# A helical minibinder against flagellar FliJ

The starting design was an 82-residue, three-helix minibinder set against the flagellar protein FliJ of an unclassified Erythrobacter. Nothing here was measured experimentally; all structures and binding effects were predicted by computation.

Target sequence: MAMARTGRSGRLERIARLRAVDRLRAAESVATSGEQFDRLALLAERSRQLVNDYDSPEKSVTGGMLTYHLAFRGQLAALSHRTRNDAREAERRVEVARGDLAAADRRSEMVDKRLRVERRNAFAAAERKDWHGT

Starting design: MEEEEEKEEKKKEKIEKQIEELKKEVEEIKDDINNPESAGKILKVIKKLFPLMVYAPSEYFDELEKIEEAAREIVKKLKKSE

Predicted complex (target, then binder):
Amino acid sequence: MAMARTGRSGRLERIARLRAVDRLRAAESVATSGEQFDRLALLAERSRQLVNDYDSPEKSVTGGMLTYHLAFRGQLAALSHRTRNDAREAERRVEVARGDLAAADRRSEMVDKRLRVERRNAFAAAERKDWHGT
Amino acid sequence: MEEEEEKEEKKKEKIEKQIEELKKEVEEIKDDINNPESAGKILKVIKKLFPLMVYAPSEYFDELEKIEEAAREIVKKLKKSE
């Protein structure tokens, strides 16, 4: 009854391969987004240090020199703010990617379980056939 | 296959060119630290550097970190040279 390449087993094998590809792509997305988050978190800390390392000029600095230093510090602060926001967004992307992987894992495991059952049933049926056909 | 290998090699050549340009810009700023334009120049360097530190292949990260360390030293010197 069951053959090595029955329609159900063949369809399950095709679905299992598709789910394995989906799982692999989801795992790669977690790895990529995780690496990007780690690097952005580092840069957010480094950019915060740049702001902290650059103090305001002494009070004796007046006029255009004071305006110049405040503008530069403002640009460093803007860079730091932008980098922190990028890191927070990257963290959210990691969370989404991890959820996607968990879902892909569940779907792949369900199909793999069904395929293992179908293969055991096909093997058992083939052994009964050999026994009677002898 | 040859087309994908050429694309990848061109990407690496572009990244390596960007890294070399950043190294050169950092050294030029170091040699001219008292120039009034040095603050604007180092900000431009940092804005080019940070995307590379996020997206460039891992094999370039140590070199990029050295550039970042040099850029931070320049920012510290700009404070002192007021």

The binder lay with its second and third helices along FliJ. At one end, the turn between them gathered around target Arg39. In the middle, binder Phe50 rested against target Leu43, Ser47 and Leu79, while two binder glutamates paired with target Arg46. At the far end, binder Ala39, Ile42, Leu43 and Leu78 surrounded target Phe72.

All mutations were in the binder. Each mutant was built from, and compared with, the best design so far, called the baseline.

## Around target Arg39 and Arg46

Met53Phe/Phe61Tyr/Glu65Tyr/Val75Ala altered both contact helices. The methionine had touched target Leu43 and hydrogen-bonded through its backbone to target Arg39. On the third helix, the phenylalanine had covered target Arg39 and Leu42, the glutamate had paired with target Arg46, and the valine had met target Leu50. The calculation strongly disfavored this mutant. No reliable binding arrangement emerged, so the cause could not be traced.

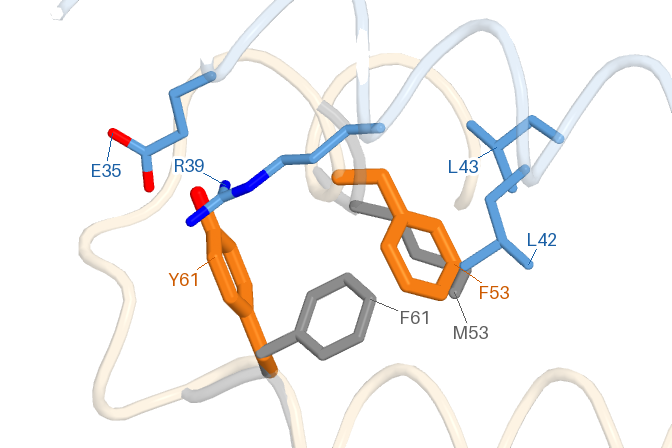
Phe61Tyr and Met53Phe overlaid on the baseline pose near target Glu35, Arg39, Leu42 and Leu43, with old side chains gray, new ones orange and target residues blue. Only one of the repeated predictions is pictured each time, with dashes for its possible hydrogen bonds; the text counts only contacts that most of the models share.

Ser58Lys/Phe61Asp changed the start of the third helix, where the serine had hydrogen-bonded to target Glu35 and Arg39 and the phenylalanine had covered target Arg39 and Leu42. The result was a predicted loss. The lysine formed a salt bridge with target Glu35, and the aspartate another with target Arg39. In this setting, ion pairs probably did not repay the lost aromatic packing.

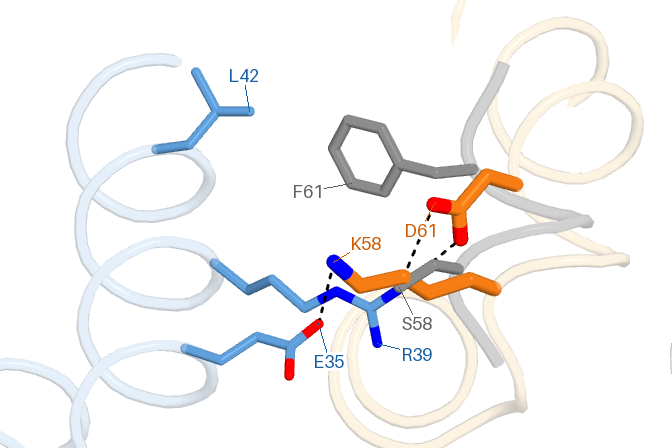
Ser58Lys and Phe61Asp beside target Glu35, Arg39 and Leu42.

Ser58Lys/Glu82Ser combined the same serine replacement with a change at the C-terminus, where the glutamate had only grazed target Val61. The prediction was essentially unchanged, and the baseline stayed. The lysine hardly reached target Glu35 and Arg39, while the new serine hydrogen-bonded to target His69. The two effects may have cancelled, or both may have been small.

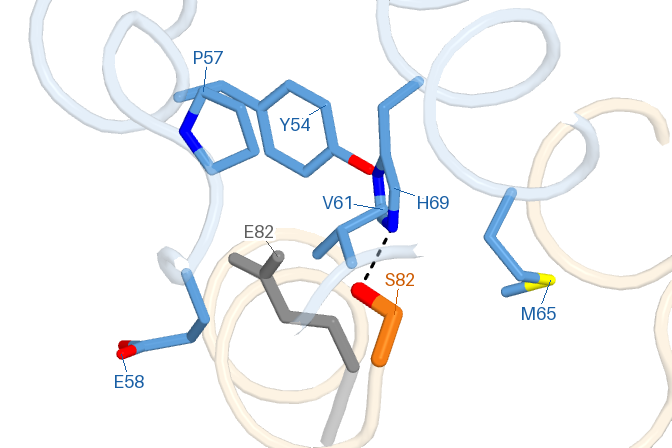
Glu82Ser among target Tyr54, Val61, Met65 and His69.

Val54Arg/Glu65Gly replaced a second-helix valine lying against target Gln36 and Leu40, and a glutamate paired with target Arg46. This mutant came out behind in the prediction. The new arginine bridged to target Asp86 but also approached the like charge of target Arg93, and the glycine made no lasting contact. Repulsion, the lost ion pair and glycine's low helix propensity could each have contributed.

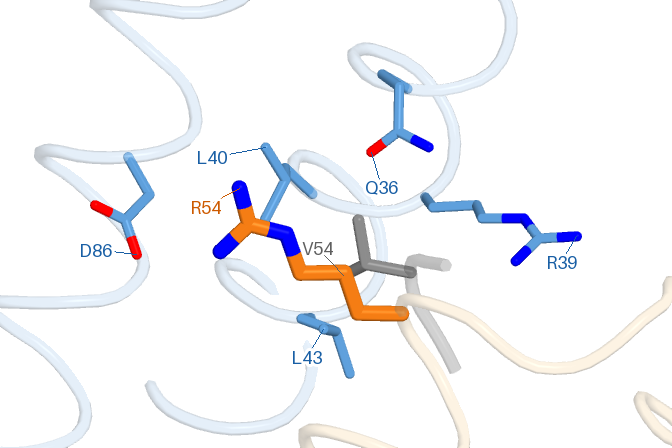
Val54Arg with target Gln36, Arg39, Leu40, Leu43 and Asp86.

Met53Gly/Phe61Asp exchanged the side chains that had lain against target Leu43, Arg39 and Leu42. A large predicted loss followed. The binder could no longer be placed with confidence, perhaps because the starting interface depended on the nonpolar packing at this end.

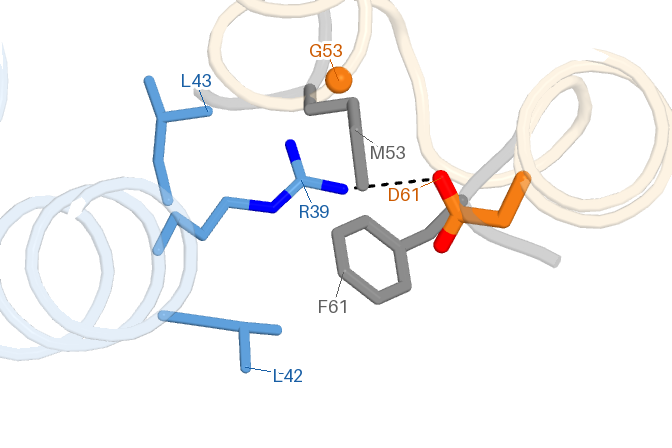
Met53Gly and Phe61Asp near target Arg39, Leu42 and Leu43.

In Leu52Phe/Met53Asn/Tyr55Phe/Glu68Met, the original leucine had lacked a steady partner, while the methionine, tyrosine and glutamate had met target Leu43, Gln36 and Arg46, respectively. The combination was disfavored by the calculation. The asparagine added a hydrogen bond to target Arg39, but neither new phenylalanine engaged FliJ, and binder Met68 touched target Arg46 without the former salt bridge. The added nonpolar surface apparently bought too little packing to cover what was given up.

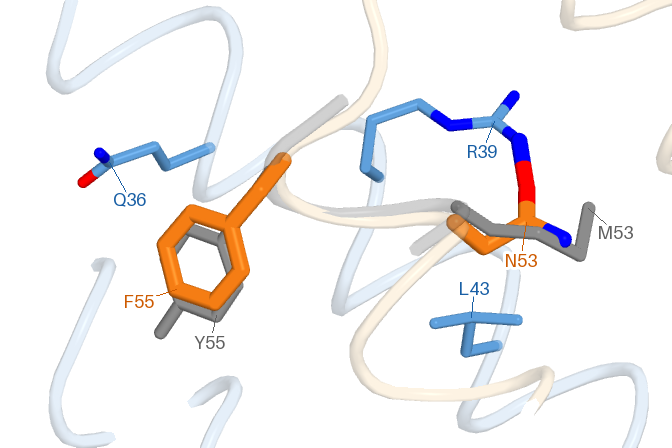
Met53Asn and Tyr55Phe alongside target Gln36, Arg39 and Leu43.

Met53Gly/Val54Glu changed neighbors at the end of the second helix. Both had offered backbone hydrogen bonds to target Arg39, with their side chains spread over target Gln36, Leu40 and Leu43. The pair came out far behind in the prediction, with no dependable pose. Removing one hydrophobic side chain and charging the next plausibly suited this leucine-lined surface poorly.

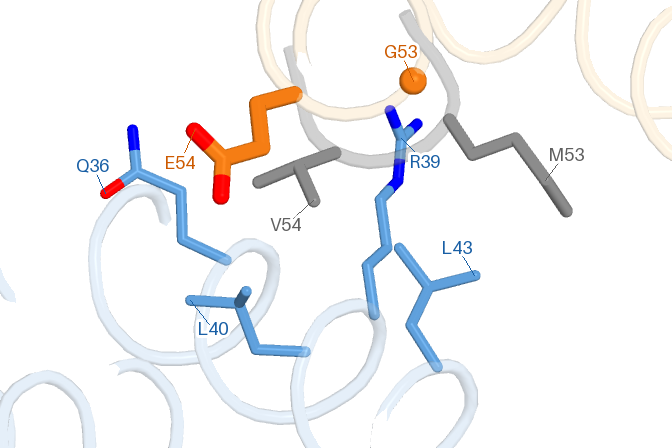
Val54Glu and Met53Gly superimposed on the baseline pose by target Gln36, Arg39, Leu40 and Leu43.

## Toward target Tyr68, His69 and Phe72

Ala39Val/Tyr55Leu affected opposite ends of the second helix. The alanine had nestled against target Tyr68 and Phe72, and the tyrosine against target Gln36. The calculation returned a loss. Of the two target rings, the valine kept only Phe72, and the leucine merely brushed target Arg39. Thinner packing at either end could have been responsible.

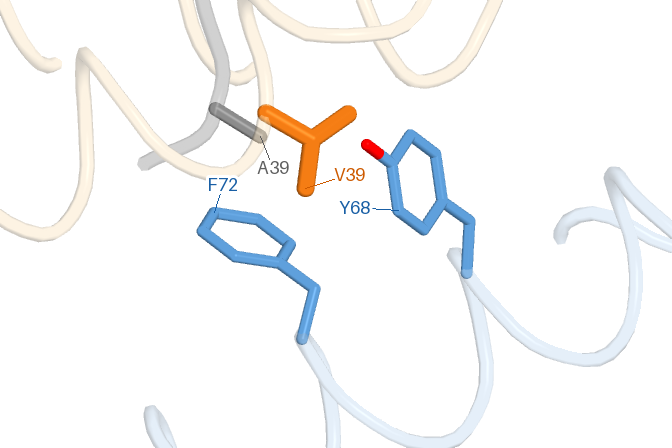
Ala39Val next to target Tyr68 and Phe72.

Glu68Phe/Glu82Met replaced two acidic residues, the first salt-bridged to target Arg46 and the second scarcely in reach of target Val61. This mutant was favored by the calculation and became the baseline. Binder Phe68 lay across target Arg46 and Leu50, while binder Met82 settled among target Met65, Tyr68 and His69. Nearby, binder Ile46 and Phe50 picked up target Leu50 and Thr83, respectively, although binder Met53 lost its backbone bond to target Arg39.

An arginine offers a hydrocarbon stem and a flat face as well as a charge, and flexible methionine fits readily against rings. Broader nonpolar packing was therefore the likely benefit, though the shares of the two mutations were not separated.

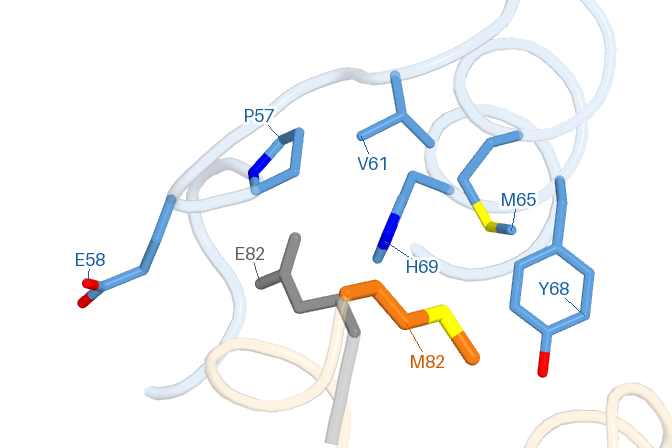
Glu82Met amid target Val61, Met65, Tyr68 and His69.

Leu43Met/Met53Gly/Phe61Asp/Lys79Arg spanned the interface. In the new baseline, the leucine had touched target Gln75, the methionine target Leu43 and the phenylalanine target Leu42, while the lysine had rested on target Tyr54 and paired with target Asp55. The outcome was a predicted gain, and all four mutations were carried forward.

Binder Met43 reached target Phe72, Gln75 and Leu76. Binder Arg79 lay against target Tyr54 and His69 and hydrogen-bonded to the backbone of target loop residues Glu58 and Lys59, a role suited to arginine's several donors. Binder Gly53 made a backbone bond to target Arg39, which binder Asp61 only skimmed, and binder Glu65 lost its salt bridge. Met53Gly/Phe61Asp had been strongly disfavored in the starting design, so improved contacts elsewhere may have made the packing at that end dispensable.

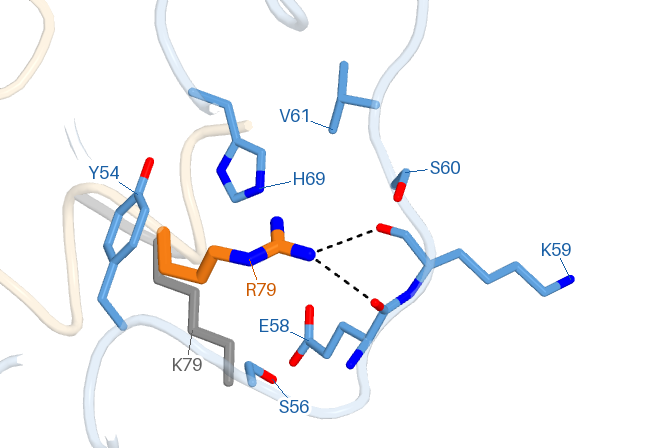
Lys79Arg with target Tyr54, Glu58, Lys59 and His69.

## The margins of the interface

Gln18Leu/Ile29Val fell on the first helix, where neither residue had held a contact with FliJ. The mutant came out level in the prediction and was not retained. Both replacements also stayed clear of the target, which probably explained the indifference.

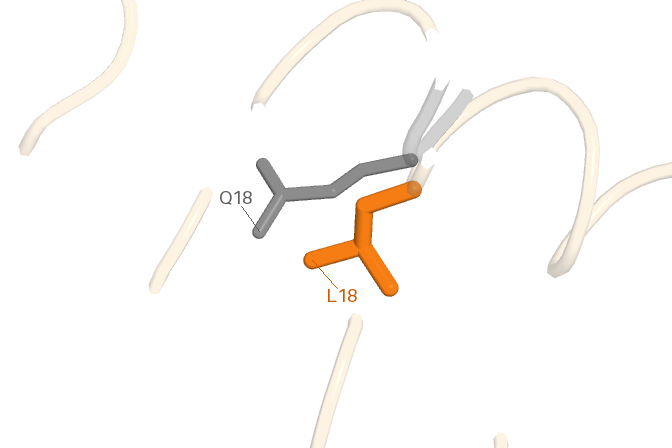
Gln18Leu, with no target residue near enough to be drawn.

Pro57Ser/Lys77Glu changed a turn proline at the fringe of target Arg39 and a third-helix lysine with no regular target partner. Neither gain nor loss was predicted, and the baseline stood. The new residues remained peripheral. Binder Arg79 and Met82 added hydrogen bonds to target Ser56 and Thr62, respectively, without evident benefit.

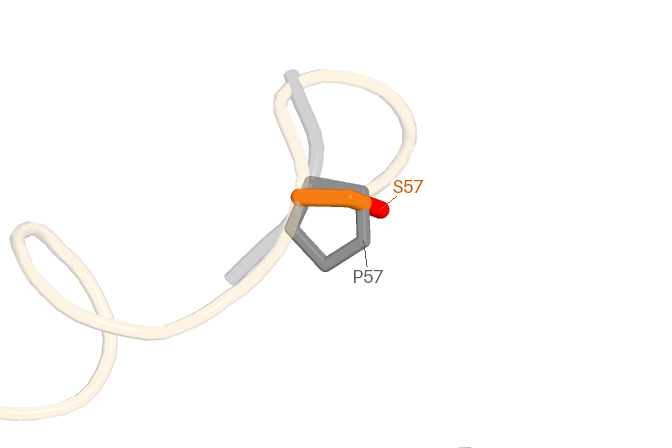
Pro57Ser, with no target residue within drawing range.

## Along target Leu50 and its flanks

Ile46Val/Pro57Val/Ser58Lys/Phe68Leu involved the isoleucine and phenylalanine that shared target Leu50, plus two residues only marginally near target Arg39. The predicted loss was large. Binder Val46 still touched target Leu50, but binder Leu68 reached only target Arg46. Smaller side chains probably filled the center less well, although the change in the turn could also have mattered.

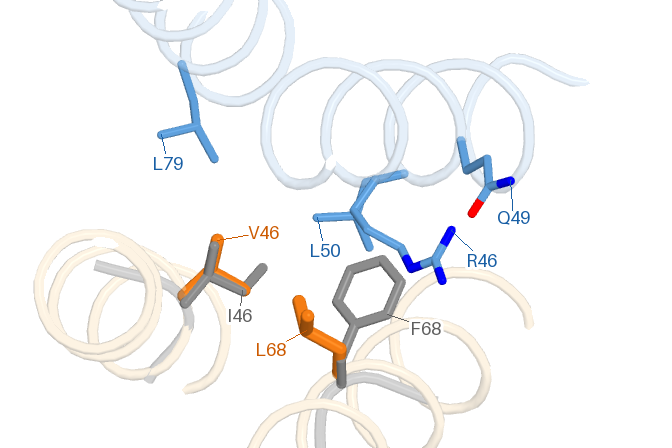
Phe68Leu and Ile46Val near target Arg46, Gln49, Leu50 and Leu79.

Ala39Gly/Ser58Lys replaced the alanine against target Tyr68 and Phe72 and the serine at the edge of target Arg39. The calculation showed no clear preference, leaving the baseline in place. The glycine lost the ring contacts but kept a backbone hydrogen bond to target Tyr68, and the lysine paired with target Glu35. These changes seemed either minor or mutually offsetting.

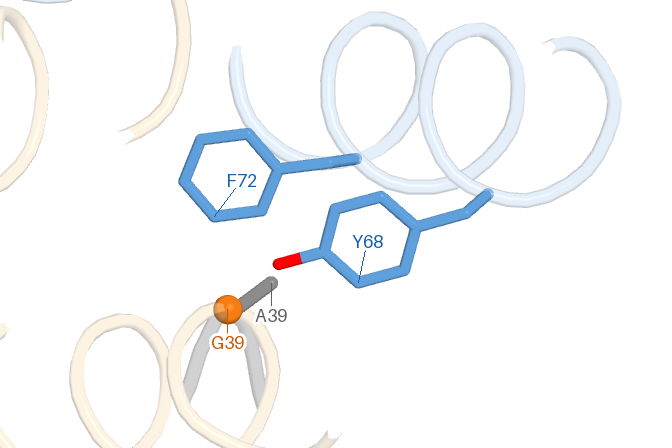
Ala39Gly beside target Tyr68 and Phe72.

Phe68Glu/Val75Ile/Arg79Ala/Met82Ala ran along the third helix to the terminus. The phenylalanine had covered target Arg46 and Leu50, and the valine target Leu50, Tyr54 and Phe72. The arginine had held the target loop, and the methionine had met target Tyr54, Met65, Tyr68 and His69. This mutant fell far behind in the prediction. The glutamate restored a salt bridge to target Arg46 but missed target Leu50, the isoleucine missed target Phe72, and the alanines gave up the loop bonds and most terminal packing. The ion pair apparently could not replace so much fitted surface.

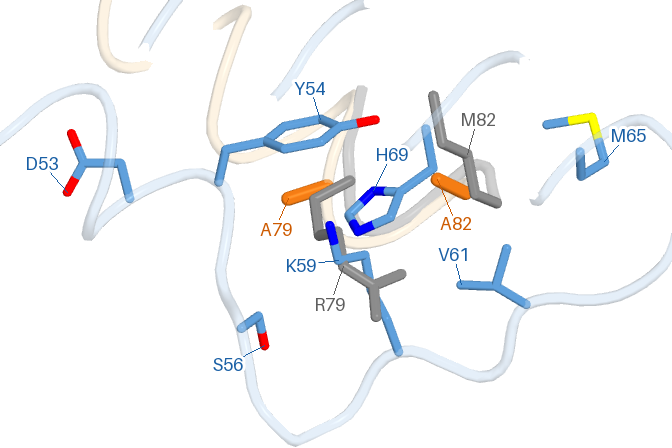
Met82Ala and Arg79Ala among target Tyr54, Lys59, Val61, Met65 and His69.

Ala39Val/Val54Tyr/Pro57Leu/Arg72Leu changed the alanine by target Tyr68 and Phe72, two residues near target Arg39, and an arginine that had lain along target Gln49 and Leu50 while pairing with target Asp53. It was heavily disfavored by the calculation. The tyrosine reached target Leu40, but binder Leu72 could not form the salt bridge. Binder Leu78 and Met82 also lost target Phe72 and Tyr68, respectively. The missing charge or crowding by binder Val39 may have been responsible.

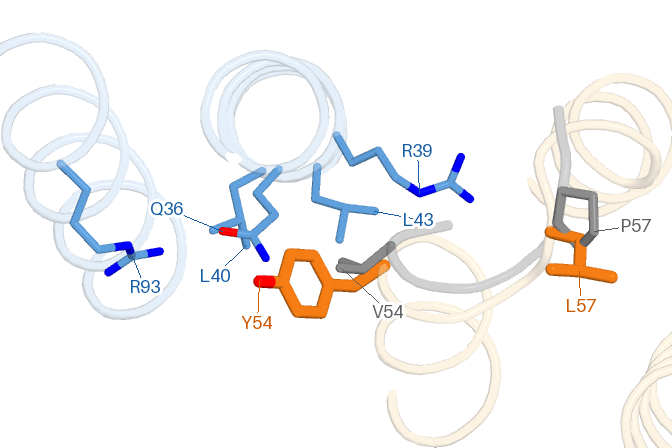
Val54Tyr and Pro57Leu with target Gln36, Arg39, Leu40, Leu43 and Arg93.

In Pro36Ser/Phe50Asp/Glu65Leu/Arg72Lys, the proline and glutamate had only skirted target Tyr68 and Arg46, and the arginine had paired with target Asp53. The phenylalanine had sat among target Leu43, Arg46, Ser47, Leu79 and Thr83. A large loss was predicted, and no trustworthy complex was obtained. Burying a charged aspartate between leucines would be costly, making Phe50Asp the likeliest cause, although it was not tested alone.

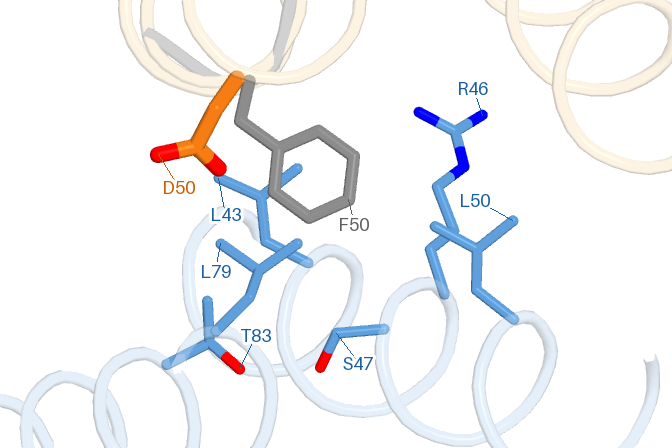
Phe50Asp overlaid on the baseline pose among target Leu43, Arg46, Ser47, Leu50, Leu79 and Thr83.

Pro36Val/Ser38Met/Phe68Asp/Arg72Tyr replaced two residues lightly touching target Tyr68 and two resting on target Leu50. The prediction put this mutant far behind. The binder adopted a different pose, with its Val36 in the site formerly held by its Phe50, its Tyr72 against target Tyr68, and its Met38 and Asp68 largely unengaged. Losing the central third-helix contacts may have let the original arrangement go.

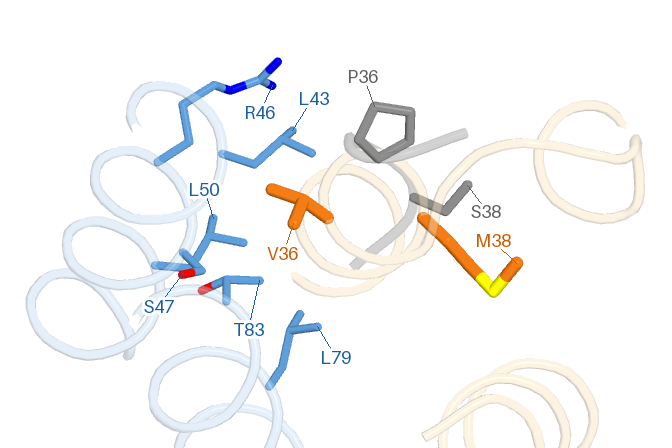
Pro36Val and Ser38Met near target Leu43, Arg46, Ser47 and Leu79, with the baseline binder laid onto the new pose.

## The interface as a whole

The best design was the starting sequence with Leu43Met/Met53Gly/Phe61Asp/Glu68Phe/Lys79Arg/Glu82Met. It came out far ahead of the start in the prediction, with a confidently modelled interface.

Final design: MEEEEEKEEKKKEKIEKQIEELKKEVEEIKDDINNPESAGKIMKVIKKLFPLGVYAPSEYDDELEKIFEAAREIVKKLRKSM

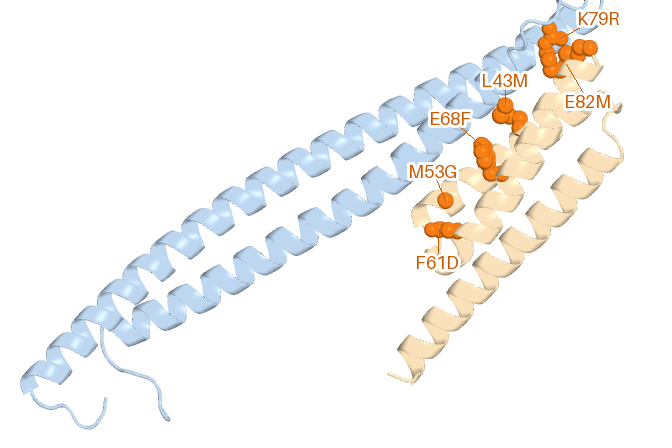
The whole final complex, with the target pale blue, the binder pale orange and side chains that differ from the start as orange spheres.

The predictions favored a hydrophobic center, with aromatic binder Phe50 between target Leu43 and Leu79, aromatic binder Phe68 across target Arg46 and Leu50, and aliphatic binder Ile46 and Val75 also on target Leu50. Binder Arg72 supplied both a long stem for packing and a charge for target Asp53. Toward the target's aromatic patch, the favored set had flexible methionines at binder positions 43 and 82, a small residue at 39, and an arginine at 79 to bond with the target loop. Because mutations came in groups, these individual preferences remained inferences.

Target Arg39 was ultimately held by the backbone of binder residues 53, 54 and 56, and removing bulky side chains there was tolerated only alongside richer contacts elsewhere. Changes away from the interface made little difference. The calculations disfavored combinations that put acidic or smaller residues at binder positions 50 and 68, replaced binder Arg72, trimmed binder positions 79 and 82 to alanine, or relied on a new salt bridge to make up for lost nonpolar packing.